Mutations in a minibinder against a thioredoxin family protein

The target is a thioredoxin family protein from Syntrophorhabdus aromaticivorans.

Target sequence: MKKAKKEDKPLILYFFTNYCPYCLAMDQDVLADRDIRTFLKNKAVYLRINADKRNDLTKFYSVRGYPTTSFLEPSGHRIIQIPGYIEKQDFRKVLAYATGKHYKTIGLMDFLKK

Starting binder sequence: MNMSREEVKEFLTKEYEKTLKRWAKRGYSKEQLEMSRFLFMRALKNMRAFYRAALLLQEEKNQ

Backbone model:
Amino acid sequence: MKKAKKEDKPLILYFFTNYCPYCLAMDQDVLADRDIRTFLKNKAVYLRINADKRNDLTKFYSVRGYPTTSFLEPSGHRIIQIPGYIEKQDFRKVLAYATGKHYKTIGLMDFLKK
Amino acid sequence: MNMSREEVKEFLTKEYEKTLKRWAKRGYSKEQLEMSRFLFMRALKNMRAFYRAALLLQEEKNQ
């Protein structure tokens, strides 16, 4: 979790466990999407974190259920932490919300309704 | 799978409310839980992603 500051990109932490039906669904239907993968590669520092192996990270980031996706500023300050499944079209919007810094002027729920 | 689309939605909604109660006890904030519920209900409209999840949750209950 060390490259976000160097590139001035938001940090996106995706926390999952080995047996997690919604994690499987999100992996297959959202995170495997070509456009989403390209966006994450180019516009964010994206890290997949296996919570079964990294209890230190789940404690540090206060992750209490799975899947959970944390969006952080390049500094490490939290933008938003979203527990649960996020479907593909909403995930695209949350990505735009974080990378476009819209969180400074509008709440996520209102942003998603646009 | 013998469940109708409406039965799958009802089953998953009930299971998700149990999950949200568990997450509340673990310390997720009301705002986090409301966002999670909001996003879940939007995802449920599309259904495709949830056929696999419904099968896995049913298999878990049958064991």
């Amino acid at each position: 979790m060390k490259k976000a500051k160097k590139e001035d990109k938001p940090l996106i932490l995706y926390f999952f466990t080995n047996y997690c039906p919604y994690c499987l669904a999100m992996d297959q239907d959202v995170l495997a999407d070509r456009d989403i993968r390209t966006f994450l590669k180019n516009k964010a520092v994206y890290l997949r974190i296996n919570a079964d192996k990294r209890n230190d990270l789940t404690k540090f980031y206060s992750v209490r259920g799975y899947p959970t996706t944390s969006f952080l500023e390049p500094s490490g300050h939290r933008i938003i932490q979203i527990p649960g499944y996020i479907e593909k079209q909403d995930f695209r919007k949350v990505l735009a919300y974080a990378t476009g810094k819209h969180y400074k002027t509008i709440g996520l729920m209102d942003f998603l309704k646009k | 799978m013998n469940m109708s689309r409406e039965e799958v939605k009802e089953f998953l909604t009930k299971e998700y409310e149990k999950t949200l109660k568990r997450w509340a006890k673990r310390g997720y904030s009301k705002e986090q839980l409301e966002m999670s519920r909001f996003l879940f209900m939007r995802a449920l409209k599309n259904m495709r992603a949830f056929y696999r999840a419904a099968l896995l949750l049913q298999e878990e209950k049958n064991q």

Every structure and outcome described here is a computational prediction, and none has been checked by experiment.

The first mutant puts lysine in place of the binder's Trp23, phenylalanine in place of Met35 and tyrosine in place of Arg52, and is predicted to weaken binding severely. In the starting binder, Trp23 of helix 1 rests on the target's Gly65, Pro83 and Gly84. Met35 of helix 2 meets the target's Leu108 and Met109, and Arg52 of helix 3 hydrogen-bonds to its Gln28. The mutant cannot be placed reliably on the target, so its contacts are unknown. The starting binder serves as the working design.

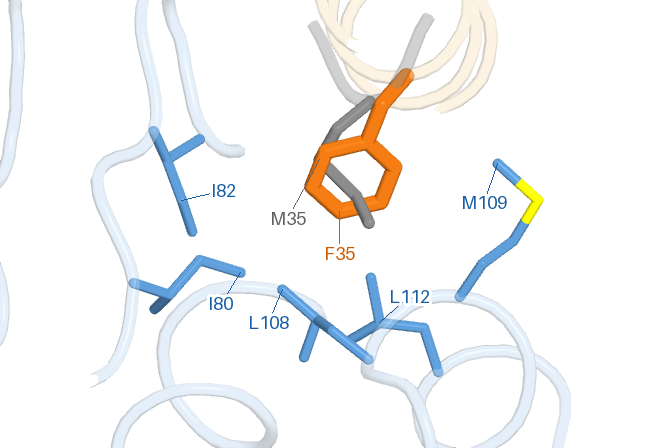
Phenylalanine in place of Met35 near the target's Ile80, Ile82, Leu108, Met109 and Leu112, with the old side chain gray, the new one orange and target residues blue. Throughout, dashed lines are the polar contacts of just the one model drawn; a bond that most other predictions lack is treated as absent in the text.

With tyrosine in place of both Gly27 and Ala49, the next mutant underperforms in silico. Tyr27, in the loop after helix 1, leans on the target's Arg64, which glycine hardly reaches, while Tyr49 meets the target's Asp29 as alanine does. However, the binder's Arg26 loses its hydrogen bonds and side-chain contact with Arg64. The ring at 27 may be a poor exchange for that polar pairing.

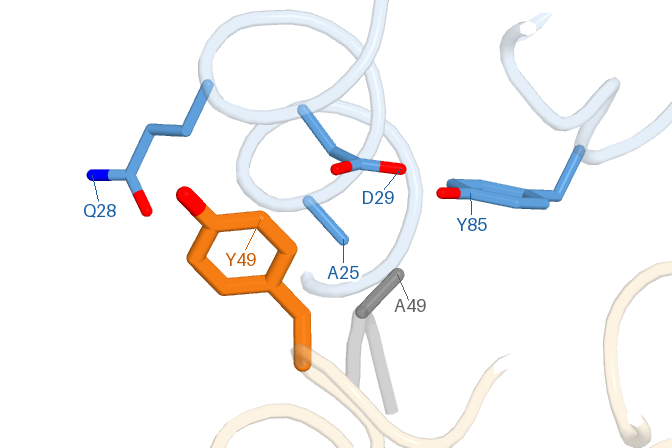
Tyrosine in place of Ala49, with the target's Ala25, Gln28, Asp29 and Tyr85.

Leucine in place of Ala53 and tyrosine in place of Glu60, both in helix 3, are together expected to enhance affinity. Leu53 offers the target's Tyr22 a larger nonpolar partner. Tyr60 keeps the contact with the target's Tyr19 and adds Pro21, ring-shaped residues that plausibly suit an aromatic neighbor better than a carboxylate. The binder's Tyr16 also reaches Tyr22, although Phe50 leaves it and the target's Tyr85. This mutant becomes the working design.

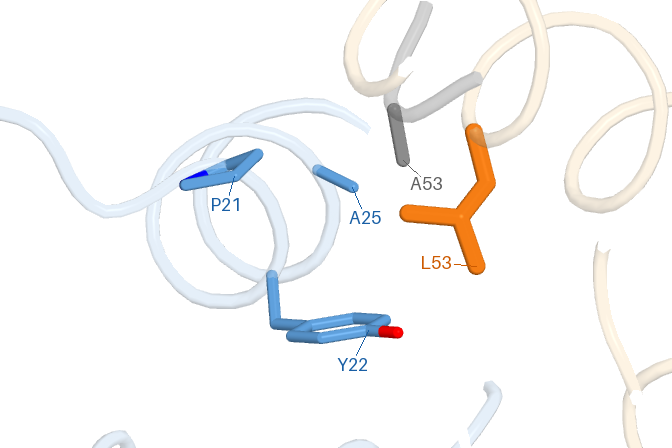
Leucine in place of Ala53, with the target's Pro21, Tyr22 and Ala25.

Leucine in place of Met35, histidine in place of Phe38 and phenylalanine in place of Tyr60 leave predicted binding about the same. Leu35 adds the target's Ile80 and Ile82 to methionine's partners, whereas His38 keeps the target's Met109 but gives up Leu112 and Lys113. Phe60 touches the same residues as tyrosine. A gain at 35 may offset a loss at 38, and the working design is unchanged.

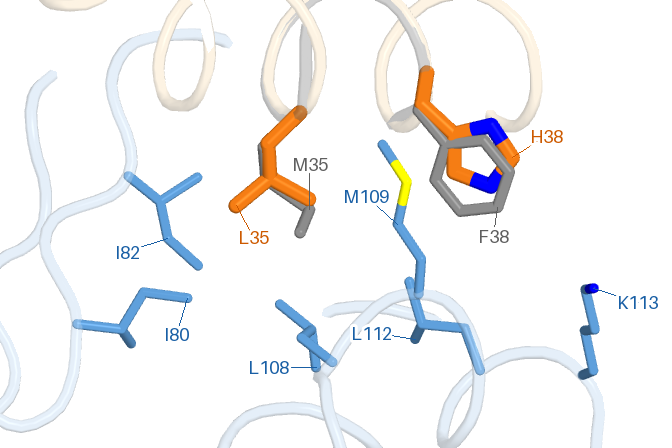
Leucine in place of Met35 and histidine in place of Phe38, with the target's Ile80, Ile82, Leu108, Met109, Leu112 and Lys113.

A mutant with phenylalanine in place of Tyr28 and histidine in place of Leu56 is predicted to weaken binding. The loop residue Tyr28 hydrogen-bonds to the target's Thr68 and to the backbone of its Arg64 and Gly65. Phenylalanine keeps a ring on that surface but, lacking the hydroxyl, makes none of these bonds. His56 gains contact with the target's Pro21 and a hydrogen bond to its Gln28, evidently without rescuing the mutant.

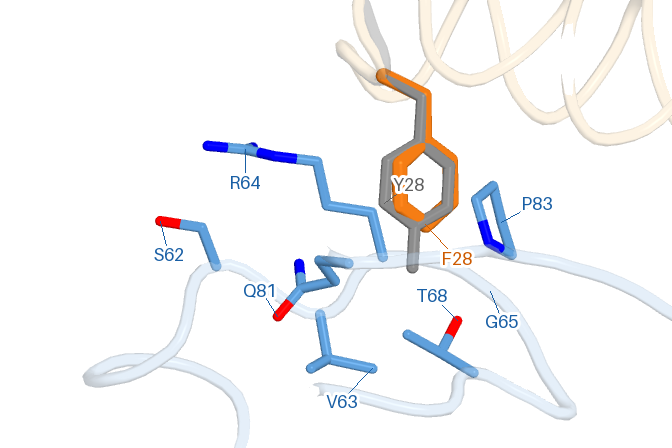
Phenylalanine in place of Tyr28, with the target's Arg64, Gly65, Thr68 and Pro83.

Next come leucine in place of Met35, leucine in place of Ala43 and valine in place of Leu53, a combination that outperforms the working design in silico. Leu35 trades the target's Met109 for Ile80 and Ile82 while retaining Leu108. In the same helix, Leu43 sets a larger side chain against the target's Tyr85 and Glu87, and Val53 meets Tyr85 as well as Tyr22. The binder's Asn46 gains a hydrogen bond to Glu87. A closer nonpolar fit is a likely explanation, though no single mutation can be credited. All three are carried forward in the new working design.

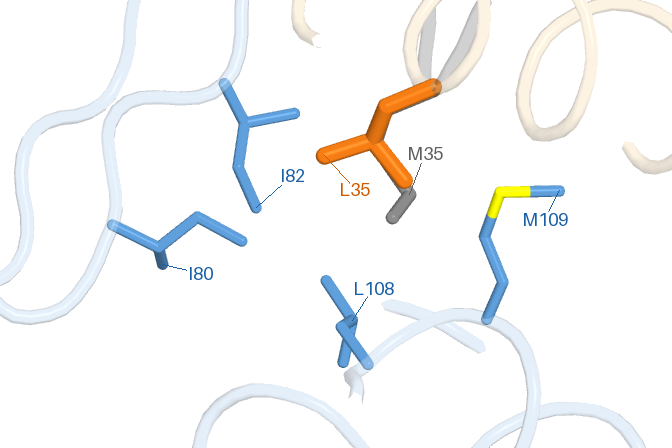
Leucine in place of Met35, with the target's Ile80, Ile82, Leu108 and Met109.

Isoleucine in place of Ser36 and leucine in place of Phe38 are expected to reduce affinity. Ser36, in helix 2, hydrogen-bonds to the backbone of the target's Pro83, which isoleucine can only lean against. Leu38, like histidine before it, reaches the target's Met109 but not Leu112 or Lys113. The binder's Tyr28 also loses its bond to the target's Thr68. A small hydroxyl at 36 and a broad nonpolar ring at 38 appear to suit these sites better.

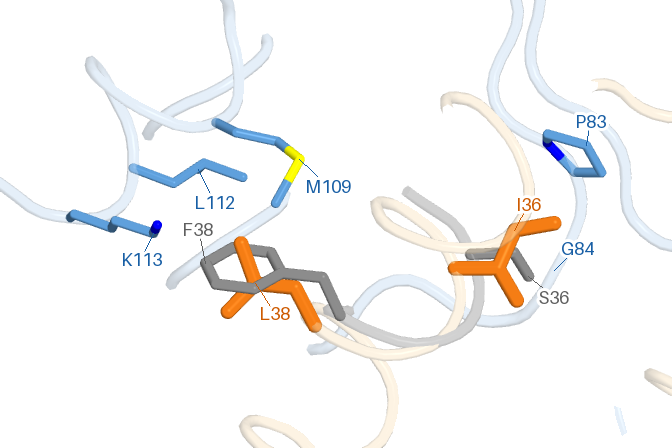
Leucine in place of Phe38 and isoleucine in place of Ser36, with the target's Pro83, Met109, Leu112 and Lys113.

Isoleucine in place of Thr19, tyrosine in place of Arg42 and phenylalanine in place of Leu43 are predicted to weaken binding greatly. Arg42, in helix 2, forms a salt bridge with the target's Asp90 and a hydrogen bond to the backbone of its Leu112. Tyrosine loses both, which probably outweighs any relief of repulsion from the target's nearby Lys93. Ile19 and Phe43 both gain contact with the target's Tyr22, but Phe43 lets go of Glu87.

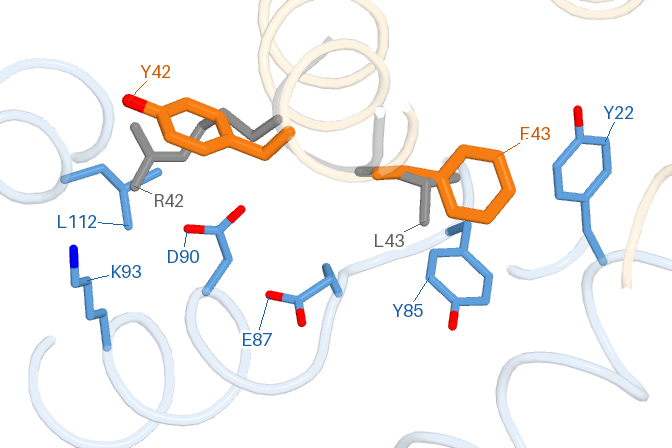
Tyrosine in place of Arg42 and phenylalanine in place of Leu43, with the target's Tyr22, Tyr85, Glu87, Asp90, Lys93 and Leu112.

The mutant with phenylalanine in place of both Leu56 and Leu57 underperforms badly in silico. These helix 3 leucines cover the target's Pro21, with Leu56 also touching Leu24 and Ala25. The rings keep those partners and extend to the target's Gln28 and Tyr22, so the contacts offer little explanation. Rigid rings may simply fit this helical surface less well.

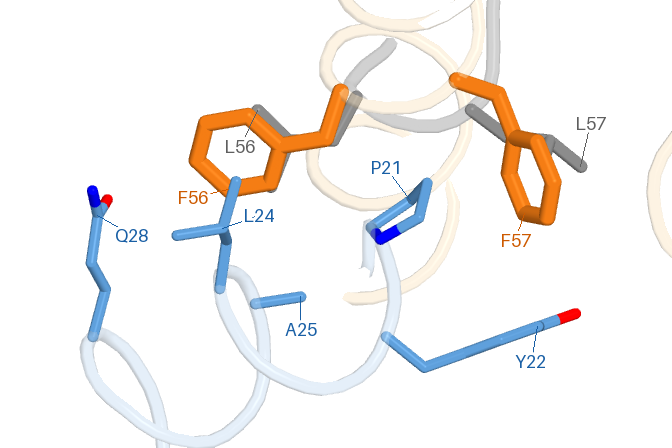
Phenylalanine in place of Leu56 and Leu57, with the target's Pro21, Tyr22, Leu24, Ala25 and Gln28.

Tryptophan in place of Gly27, valine in place of Gln32 and isoleucine in place of Arg52 are expected to reduce affinity sharply. In the working design, Arg52 makes a hydrogen bond to the target's Gln28 and a salt bridge to its Asp29, and isoleucine can supply neither. Val32 keeps glutamine's contact with the target's Pro83. Trp27 reaches the target's Arg64, but the binder's Trp23 slips off Tyr66 and Gly84, so the cost may arise at both ends of the interface.

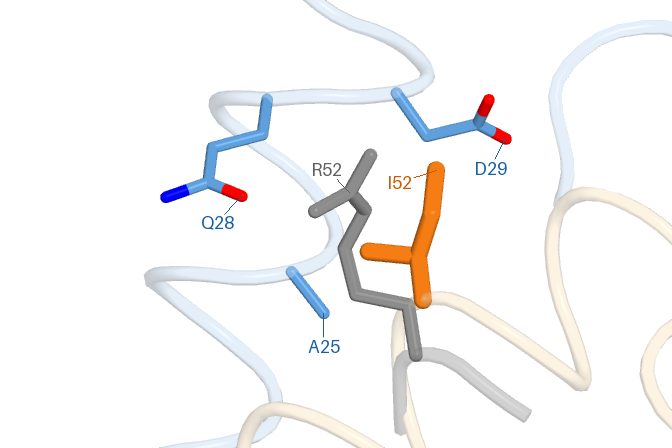
Isoleucine in place of Arg52, with the target's Ala25, Gln28 and Asp29.

With arginine in place of Leu35 and isoleucine in place of Leu56, binding is predicted to weaken substantially. Arg35 keeps leucine's partners and adds a hydrogen bond to the backbone of the target's Gln81. It also brings a charge among the target's Ile80, Ile82 and Leu108, where shedding water is probably costly. Ile56 retains leucine's contacts, although the binder's Arg52 sits less closely against the target's Ala25 and Gln28.

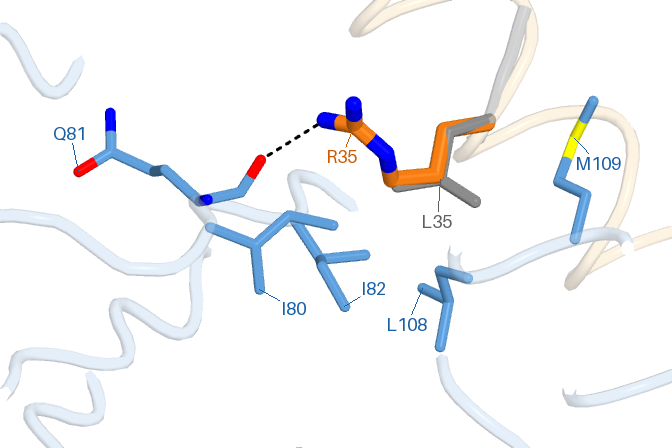
Arginine in place of Leu35, with the target's Ile80, Gln81, Ile82 and Leu108.

Tryptophan in place of Leu35, paired with tyrosine in place of Leu57, underperforms by a wide margin in silico. Trp35 gains the target's Gln81 and Met109 but loses Ile82, suggesting that a large ring settles into this patch less well than leucine. Tyr57 finds no partner beyond the target's Pro21. Farther away, the binder's Trp23 loses touch with the target's Tyr66.

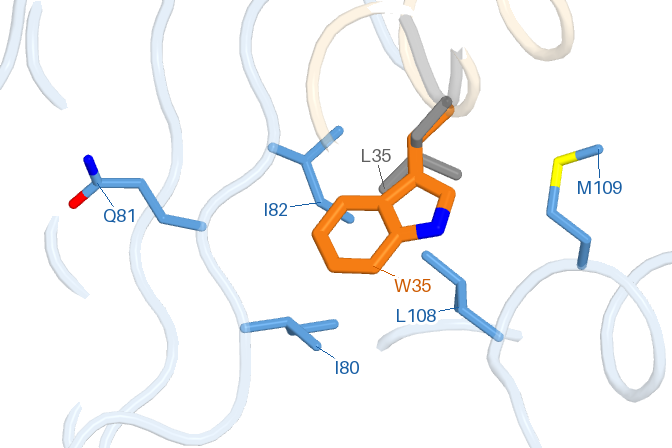
Tryptophan in place of Leu35, with the target's Ile80, Gln81, Ile82, Leu108 and Met109.

Phenylalanine in place of both Leu56 and Tyr60 is expected to reduce affinity considerably. Here Phe56 shifts from the target's Pro21 and Leu24 toward Gln28, while Phe60 keeps tyrosine's partners and adds Leu24. Because phenylalanine at 60 also appears in a mutant with no predicted change, position 56 is the likelier source of the loss.

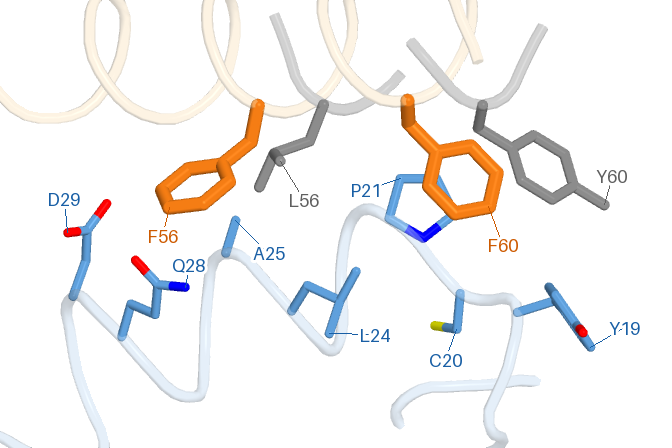
Phenylalanine in place of Leu56 and Tyr60, with the target's Tyr19, Pro21, Leu24, Ala25 and Gln28.

Histidine in place of Glu15, isoleucine in place of Gly27 and asparagine in place of Arg52 are predicted to weaken binding. His15, in helix 1, gains a hydrogen bond to the target's Tyr22. Ile27 meets the target's Ser62 and Arg64, but the binder's Arg26 loses its backbone hydrogen bond to Arg64. Asn52 hydrogen-bonds to the target's Gln28 and Asp29, and the binder's Arg48 takes over the salt bridge. This partial replacement may explain why the loss is smaller than in other mutants that alter Arg52.

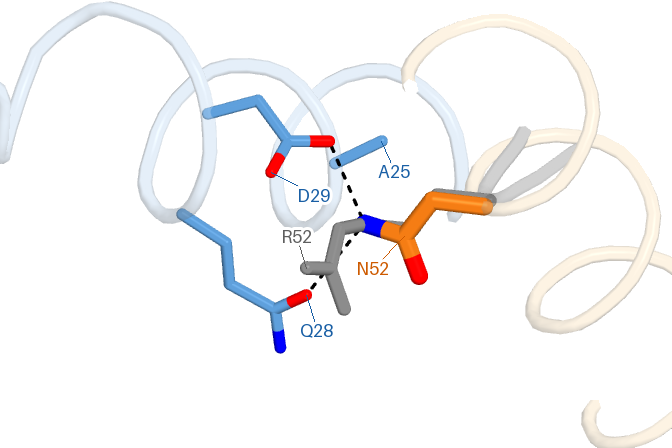
Asparagine in place of Arg52, with the target's Ala25, Gln28 and Asp29.

A mutant with phenylalanine in place of Trp23, Arg52 and Leu57 underperforms heavily in silico. The smaller ring at 23 no longer reaches the target's Tyr66. Phe52 covers the same surface as arginine but has neither its hydrogen bond nor its salt bridge, a likely source of the loss. Phe57 again adds the target's Tyr22, while the binder's Leu56 comes away from Pro21.

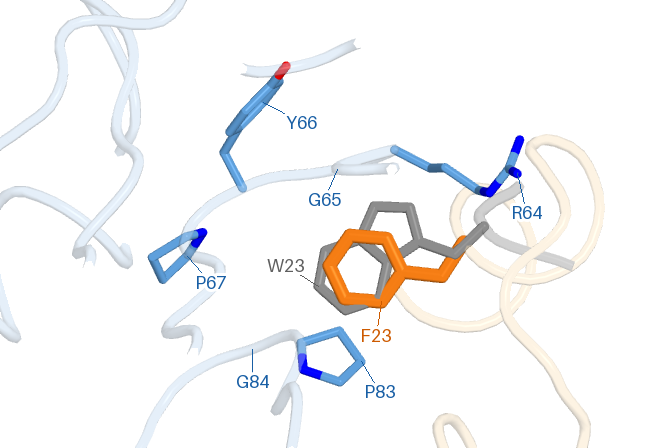
Phenylalanine in place of Trp23, with the target's Gly65, Tyr66, Pro83 and Gly84.

Affinity is expected to fall with aspartate in place of Arg26 and tyrosine in place of Leu43. Asp26 might seem a natural partner for the target's Arg64, yet no salt bridge forms. Only the hydrogen bond from the binder's backbone survives, probably because aspartate lacks arginine's reach and donor groups. Tyr43 meets the target's Tyr85 and Glu87 as leucine does, while the binder's Asn46 lies less snugly against Glu87.

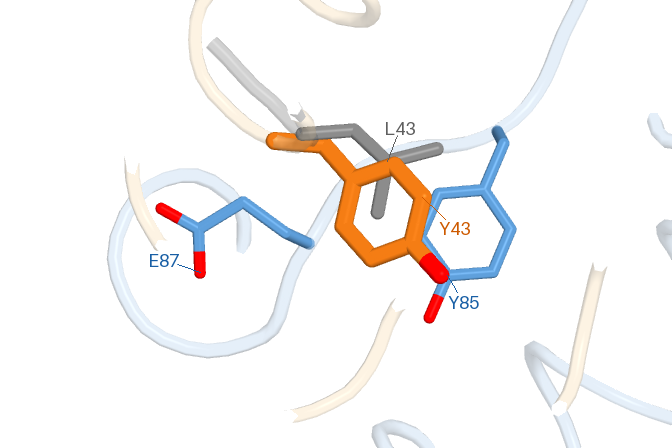
Tyrosine in place of Leu43, with the target's Tyr85 and Glu87.

Phenylalanine in place of Tyr28, glutamate in place of Arg52 and isoleucine in place of Val53 are predicted to weaken binding drastically. Phe28 again forfeits the hydrogen bonds of tyrosine. Glu52 puts a negative charge beside the target's Asp29, presumably turning attraction into repulsion. Ile53 adds contact with the target's Ala25, but any benefit is hidden by the accompanying mutations.

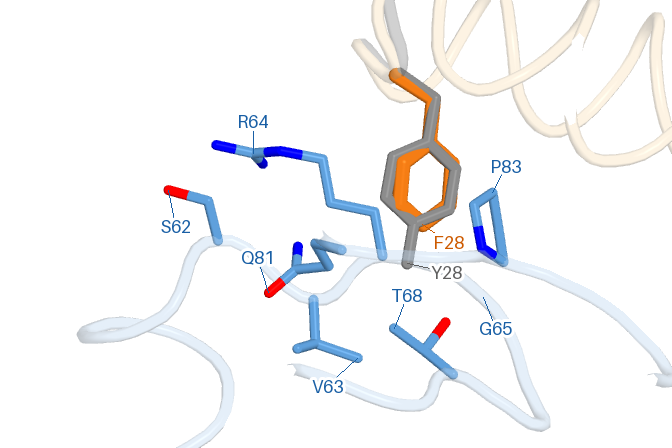
Phenylalanine in place of Tyr28, with the target's Arg64, Gly65, Thr68 and Pro83.

Glutamine in place of Gly27, phenylalanine in place of Leu56 and isoleucine in place of Tyr60 are expected to reduce affinity greatly. Gln27 touches the target's Arg64, as do the other replacements for this glycine, and Phe56 loses the target's Ala25. Ile60 leaves the target's Tyr19 and only grazes Pro21, which suggests that a ring is better able to span the two.

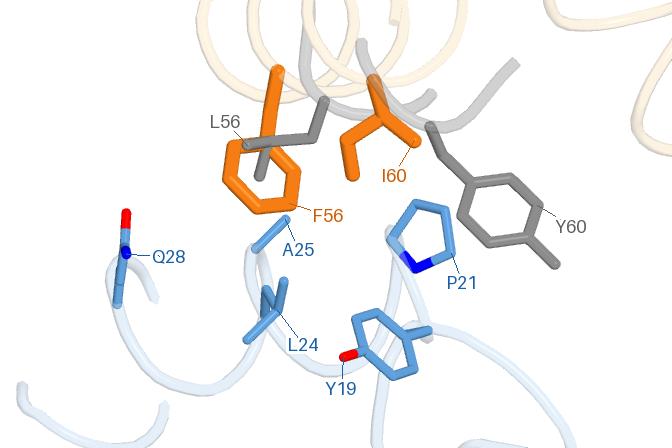
Phenylalanine in place of Leu56 and isoleucine in place of Tyr60, with the target's Tyr19, Pro21, Leu24 and Ala25.

The best design overall is the working design with leucine in place of Met35 and Ala43, valine in place of Ala53 and tyrosine in place of Glu60. It far outperforms the starting binder in silico, and its interface is modelled with confidence.

Final binder sequence: MNMSREEVKEFLTKEYEKTLKRWAKRGYSKEQLELSRFLFMRLLKNMRAFYRVALLLQEYKNQ

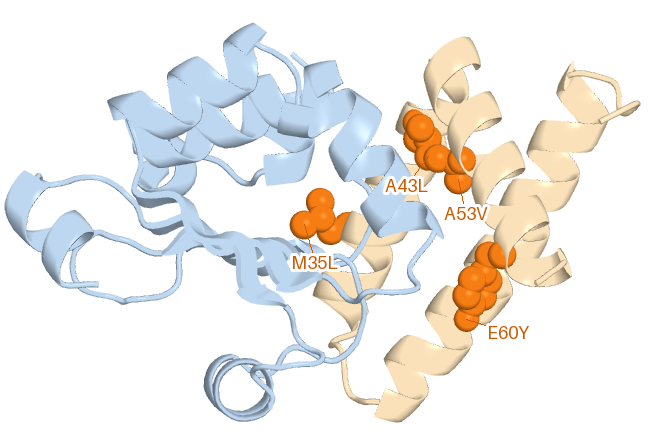
The final complex, with the target pale blue, the binder pale orange and the side chains that differ from the start shown as orange spheres.

Although the mutations come in groups and single effects remain inferences, the predictions favor moderately sized aliphatic side chains at several nonpolar sites. The binder's Leu35 suits the target's Ile80, Ile82 and Leu108, Leu43 and Val53 suit the region around Tyr85 and Tyr22, and Leu56 and Leu57 suit the helix bearing Pro21. Rings are favored where they span several target residues: Trp23 over Gly65, Tyr66, Pro83 and Gly84, Phe38 over Met109, Leu112 and Lys113, and Tyr60 over Tyr19 and Pro21.

The predictions also favor keeping the binder's polar anchors. Arg26, Tyr28 and Ser36 hydrogen-bond to the target's backbone around Arg64 and Pro83, while Arg42 and Arg52 pair with its Asp90 and Asp29. They argue against charge or bulky rings at 35, rings at 43, 56 and 57, a side chain in place of Gly27, and an acid at 26 or 52. On this target, added contact seldom appears to repay the loss of a well-placed hydrogen bond or salt bridge.